# Mutating a nanobody against a HAD family hydrolase

The target is a HAD family hydrolase, or possibly one domain of it.

Target sequence: MARSSRRALVNAQADGWTCVIVTNGRTIQQETKIRNPGLDRLVQGWVVSEAVGHKKPEPEIFQAAAAAVGLPLPGAWVIGDSPHADIAGADALGLRSVWVTDGRPWTQGSYEPTHTAPDVASAINHAIGTRP

Starting nanobody, numbered sequentially like the target: QVQLVESGGGLVQAGGSLRLSCAASRSTLSLYVVGWYRQAPGKQRELVADIYIFGRTKYADSVKGRFTIARDNAKNTAYLQMNSLKPEDTAVYYCNARYYASPNDNLWGQGTQVTVSS

Backbone model:
Amino acid sequence: MARSSRRALVNAQADGWTCVIVTNGRTIQQETKIRNPGLDRLVQGWVVSEAVGHKKPEPEIFQAAAAAVGLPLPGAWVIGDSPHADIAGADALGLRSVWVTDGRPWTQGSYEPTHTAPDVASAINHAIGTRP
Amino acid sequence: QVQLVESGGGLVQAGGSLRLSCAASRSTLSLYVVGWYRQAPGKQRELVADIYIFGRTKYADSVKGRFTIARDNAKNTAYLQMNSLKPEDTAVYYCNARYYASPNDNLWGQGTQVTVSS
């Protein structure tokens, strides 16, 4: 995990944000990917589609993320690199979003992110610069 | 049948302490949001405290600073530590557990009486 992404997560927590990982995949595999680099100590929770029974972009997995940490979903930012899984999911729920471009152009016509950023750290820093 | 068993209630003098336990016998509590509720005679059941699966807690204003909710996933048990008890805390206390991914799946205990004498 990049040092800038680690710092952005620390800053988000210091500013009163609750960061939750939402991932599609198998529970054991995804939890290993979270724990091995120490990301479990930098976020306040996570949800995995296998455990929830719903995957991004379905609204249920985003709702489960909020429930897992005890916060309301309205007002949340969705940050992700997948137009379909992350941004379409946020759009369907009326949530703000930051698309992590990694140098790619936006090519979807029927929905769009609230903001774009070149990397995860920039995306997090944009979101925490707004009110929770 | 009820899958949650509360214990630790009883009679205590004002200013005293009690620790309530909520043990699950057939479900793993680690994936449940656990709450304590209380109901005094003639009153509506009210939330006392919640603990979420990643450890965030919420408390009713009337108990903040006096009550602490905790969970021990290894023992499949949640606890409510009640300090500085007041007669107003007299109620039946209920443990509630709701699966975080399906919040309509609520489990309730049968309750434990807490009576605080002046």

Nothing here has been measured: all structures and effects on binding are a model's predictions.

## Trial 1: Tyr52 to Phe

The nanobody's Tyr52, in CDR2, rests against the target's Val69 and Gly70. Changing it to Phe removes only the hydroxyl.

The mutant scores far above the starting design and becomes the running best. Phe52 touches the same residues, so the contacts alone do not explain the gain. This largely nonpolar patch may welcome a ring but offer no partner for a hydroxyl.

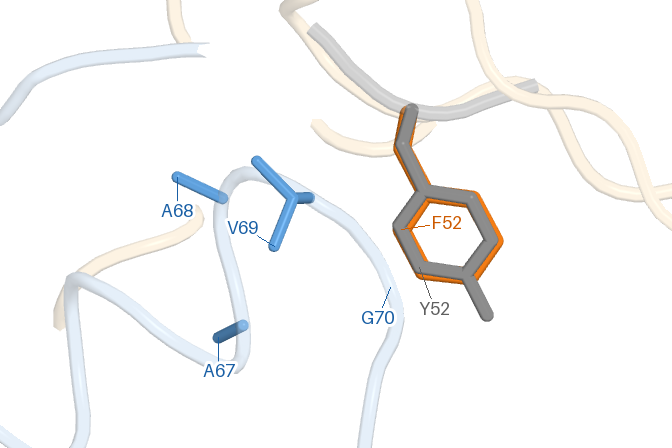
Tyr52 to Phe beside target Val69 and Gly70, with the old side chain gray, the new one orange and target residues blue. The close-ups each come from a single predicted structure, whose polar contacts are dashed; some don't hold up in repeat predictions, and the text doesn't count them.

## Trial 2: Ile53 to Leu

Next along CDR2, Ile53 packs against Ala68 in a target helix. Leu is the same size but branches farther from the backbone.

Predicted affinity is higher, and Leu53 is kept. It packs on Ala68 and forms a backbone-to-backbone hydrogen bond with it, a bond also seen in the starting design. Moving the branch may let the two backbones meet more comfortably.

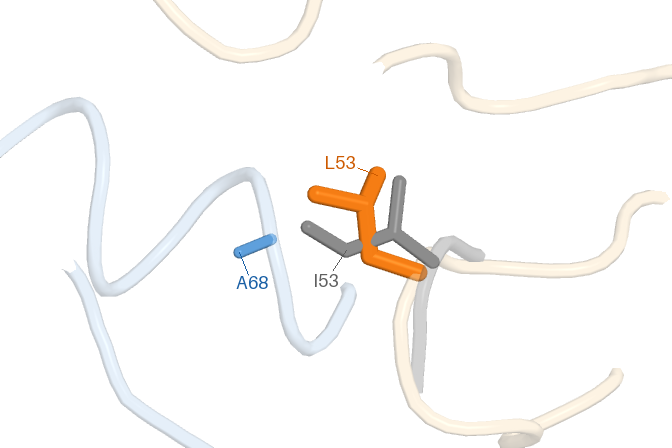
Ile53 to Leu beside target Ala68.

## Trial 3: Tyr100 to Met

In CDR3, Tyr100 lies across the target's Val47, Val52, Ala64 and Ala68. Met replaces its ring with a flexible, nonpolar chain.

The design ranks about level with the running best, so Tyr100 stays. Met100 touches Ala51, Val52 and Ala64, while the nanobody's Tyr99 gains a hydrogen bond to the backbone of target Val52. The new contacts may offset those lost.

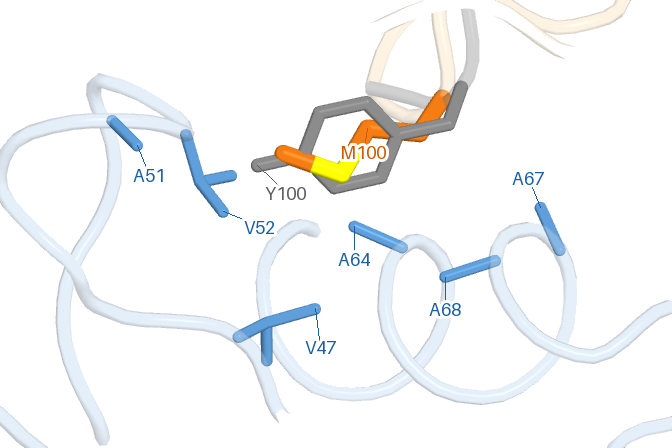
Tyr100 to Met among target Val47, Ala51, Val52, Ala64 and Ala68.

## Trial 4: Tyr99 to Ile

Tyr99, also in CDR3, hydrogen-bonds to the backbone of target Ala51. Ile has no polar group in its side chain.

By the model, this mutant is far less likely to bind, and it is dropped. It cannot be placed on the target with confidence, so there are no reliable contacts to interpret. One possibility is that a side chain branching so close to the backbone distorts the loop.

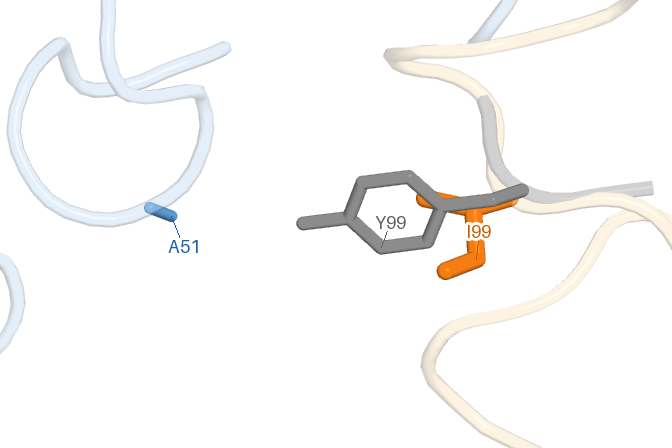
Tyr99 to Ile near target Ala51.

## Trial 5: Leu31 to Asn and Val33 to Ile

Both mutations fall in CDR1. Leu31 has no lasting contact with the target, and Val33 only grazes its Ala67.

The pair ranks better than the running best, and both are carried forward. Asn31 also makes no consistent contact, whereas the longer Ile33 packs against Ala67. Filling that gap could help, as could a polar residue at position 31, but neither mutation is tested alone.

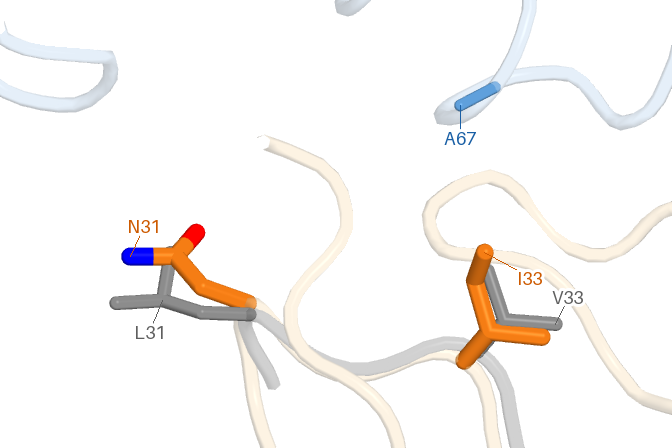
Val33 to Ile and Leu31 to Asn, shown with target Ala67.

## Trial 6: Leu53 to Met

The nanobody's Leu53, which packs on target Ala68 and bonds to its backbone, becomes the unbranched Met.

This design scores below the running best, and Leu53 remains. Met53 preserves both interactions, leaving no obvious cause. Its more flexible chain may cost more to hold in place.

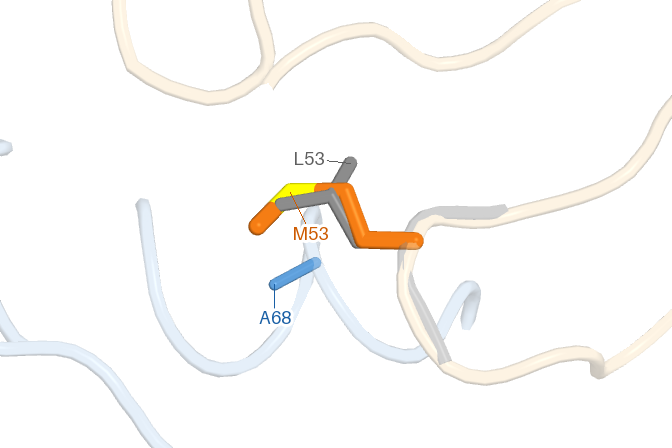
Leu53 to Met beside target Ala68.

## Trial 7: Asp105 to Glu

Asp105 in CDR3 makes no steady contact with the target. Glu carries the same charge on a longer side chain.

Predicted affinity is essentially unchanged, and the mutation is set aside. Glu105 does not engage the target either, which probably explains the tie. Elsewhere, the nanobody's Arg56 picks up a contact with target Val69, to no evident benefit.

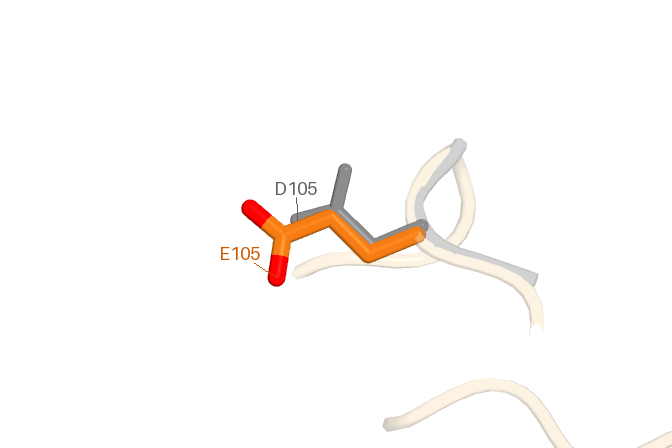
Asp105 to Glu, with no target residue close enough to be drawn.

## Trial 8: Tyr99 to Gly

Gly removes the whole side chain of the nanobody's Tyr99, the residue that hydrogen-bonds to target Ala51.

The mutant scores about the same as the running best, which keeps Tyr99. Gly99 has no stable target contact, while its neighbour Tyr100 gains one with target Ala67. The hydrogen bond thus appears dispensable, suggesting that Ile's trouble here comes from its shape.

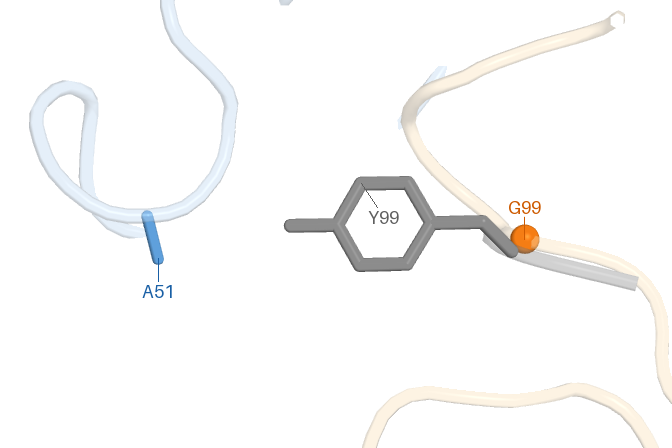
Tyr99 to Gly near target Ala51.

## Trial 9: Tyr100 to Val

The nanobody's Tyr100, covering target Val47, Val52, Ala64 and Ala68, is shortened to Val.

The ranking hardly moves, and Tyr100 is retained. Val100 packs on Ala64, Ala67 and Ala68 but no longer reaches the target's valines. In this design, a small nonpolar group against the helix seems to suffice.

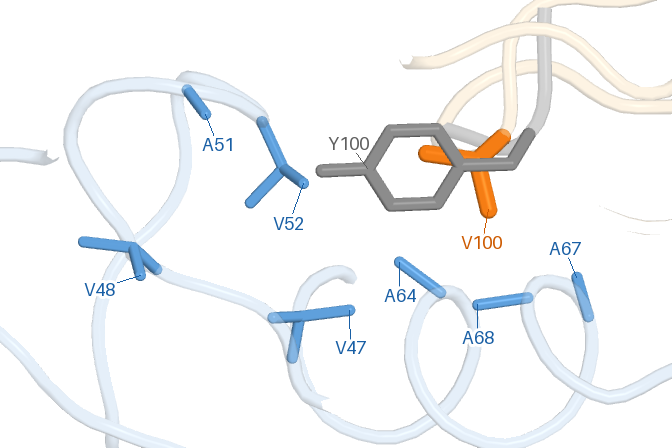
Tyr100 to Val among target Val47, Val52, Ala64, Ala67 and Ala68.

## Trial 10: Leu53 to Tyr

Tyr puts an aromatic ring in place of Leu53, which sits against target Ala68 and shares a backbone hydrogen bond with it.

Predicted affinity is far lower, so the mutation is discarded. The model finds no dependable binding arrangement. Where the backbones approach so closely, there may be too little room for a rigid ring.

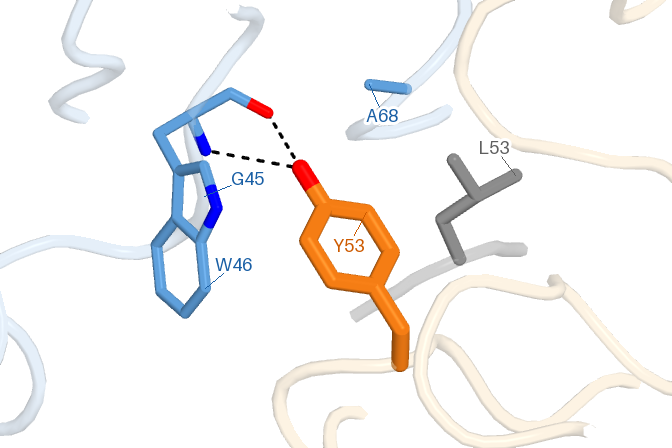
Leu53 to Tyr near target Gly45, Trp46 and Ala68.

## Trial 11: Ala101 to Val

Ala101 in CDR3 touches target Val52. Val adds a little nonpolar bulk.

The model rates this design more likely to bind, making it the new running best. Val101 has the same partner, and its extra methyl groups probably cover that hydrophobic side chain more fully.

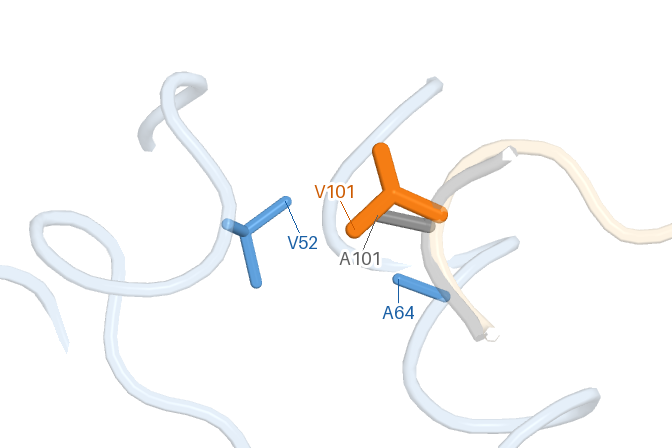
Ala101 to Val beside target Val52 and Ala64.

## Trial 12: Phe52 to Trp

The nanobody's Phe52 lies on target Val69 and Gly70. Trp presents a larger, double ring.

It ranks far worse than the running best, and Phe52 stays. Trp52 touches the same residues, but the nanobody's Ile33 loses contact with target Ala67, and its Lys58 loses a hydrogen bond to the backbone of target Gly70. The bulkier ring likely pushes the surrounding surfaces apart.

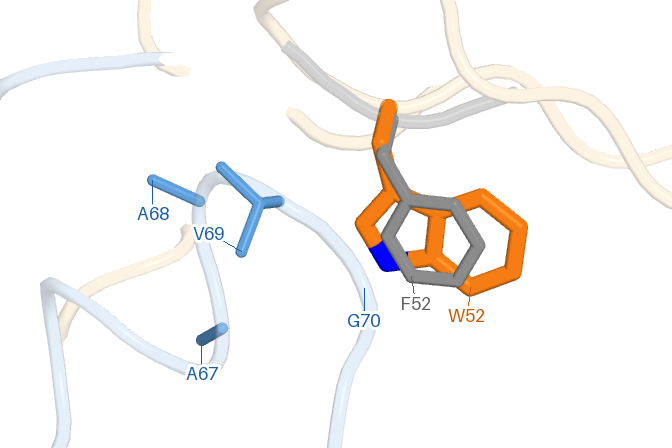
Phe52 to Trp beside target Ala67, Ala68, Val69 and Gly70.

## Trial 13: Tyr100 to Val, alongside Val101

Tyr100 still spans target Val47, Val52, Ala64 and Ala68. It again becomes Val, now in a nanobody carrying Val101.

This time the mutant scores below the running best and is not kept. Val100 again touches Ala64, Ala67 and Ala68, and the nanobody's Asn31 gains a hydrogen bond to the backbone of target Ala51. Adjacent valines may constrain the loop, or Val101 may depend on the ring beside it. A neutral mutation need not stay neutral once its neighbour changes.

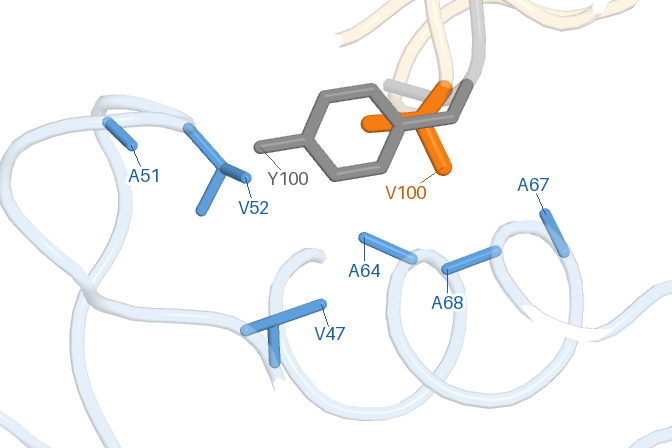
Tyr100 to Val among target Val47, Ala51, Val52, Ala64, Ala67 and Ala68.

## Trial 14: Arg56 to Gly and Tyr100 to His

Arg56 in CDR2 packs against target Gly70 and Leu71, while Tyr100 covers Val47, Val52, Ala64 and Ala68. The first loses its side chain, and the second takes a smaller, more polar ring.

Together they leave predicted affinity far lower, and neither is kept. Gly56 has no consistent target contact, and His100 touches Ala64, Ala67 and Ala68 but misses the valines. Lost packing at either position, or polarity on a hydrophobic patch, could be responsible; this trial cannot separate them.

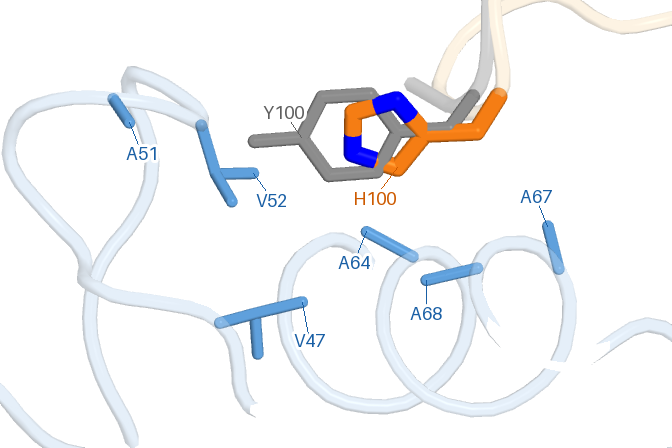
Tyr100 to His among target Val47, Val52, Ala64, Ala67 and Ala68.

## Trial 15: Phe52 to Ala

Ala trims the nanobody's Phe52, which rests on target Val69 and Gly70, to a methyl group.

The design ranks worse, so Phe52 is retained. Ala52 reaches only Val69, and Lys58 loses its hydrogen bond to target Gly70, although Arg56 gains a contact with Val69. The ring probably both covers this patch and helps position its neighbours.

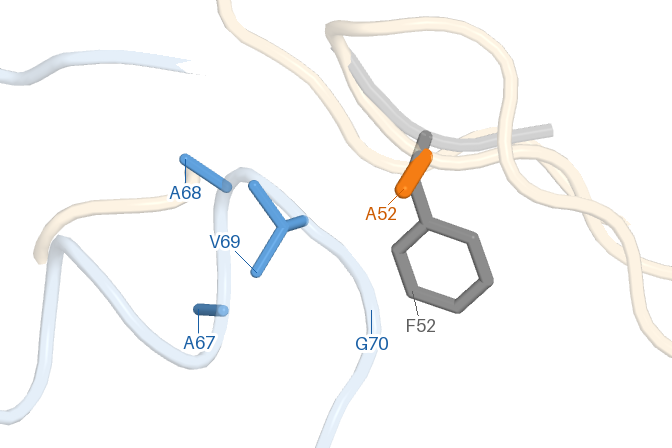
Phe52 to Ala beside target Val69 and Gly70.

## The best design overall

The best design comes from trial 11 and combines Leu31 to Asn, Val33 to Ile, Tyr52 to Phe, Ile53 to Leu and Ala101 to Val. It scores far above the starting nanobody, and its interface is predicted with confidence.

Final sequence: QVQLVESGGGLVQAGGSLRLSCAASRSTLSNYIVGWYRQAPGKQRELVADIFLFGRTKYADSVKGRFTIARDNAKNTAYLQMNSLKPEDTAVYYCNARYYVSPNDNLWGQGTQVTVSS

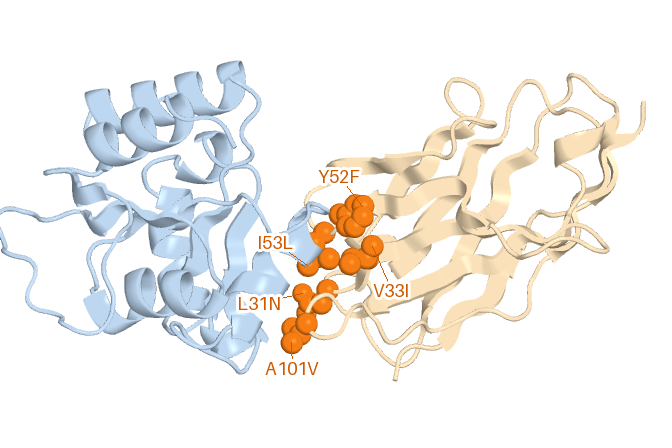
The whole final complex, with the target pale blue, the nanobody pale orange and side chains that differ from the start as orange spheres.

## What this target wants from a binder

The predictions favor closely fitted nonpolar side chains around the target's Ala64 to Val69 helix and its neighbouring residues.

In CDR2, they favor Phe52 over target Val69 and Gly70, and Leu53 against Ala68 with the backbones hydrogen-bonded. Phe54 covers target Gln44, Gly45, Trp46 and Ala68, Arg56 packs on Gly70 and Leu71, and Lys58 bonds to the Gly70 backbone, though none of these binder residues is varied alone.

In CDR3, they favor Tyr100 across the target's valines and alanines, with Val101 against Val52. The nanobody's Pro103 and Ile33 both meet target Ala67, and Ile33 is supported only as a pair with Asn31. Position 99 tolerates Gly, and position 105 accepts either acidic residue.

The predictions argue against Tyr, Trp or Ala at binder position 52, against Tyr, Met or Ile at 53, and against Ile at 99. They also disfavor Val100 next to Val101, and Gly56 combined with His100.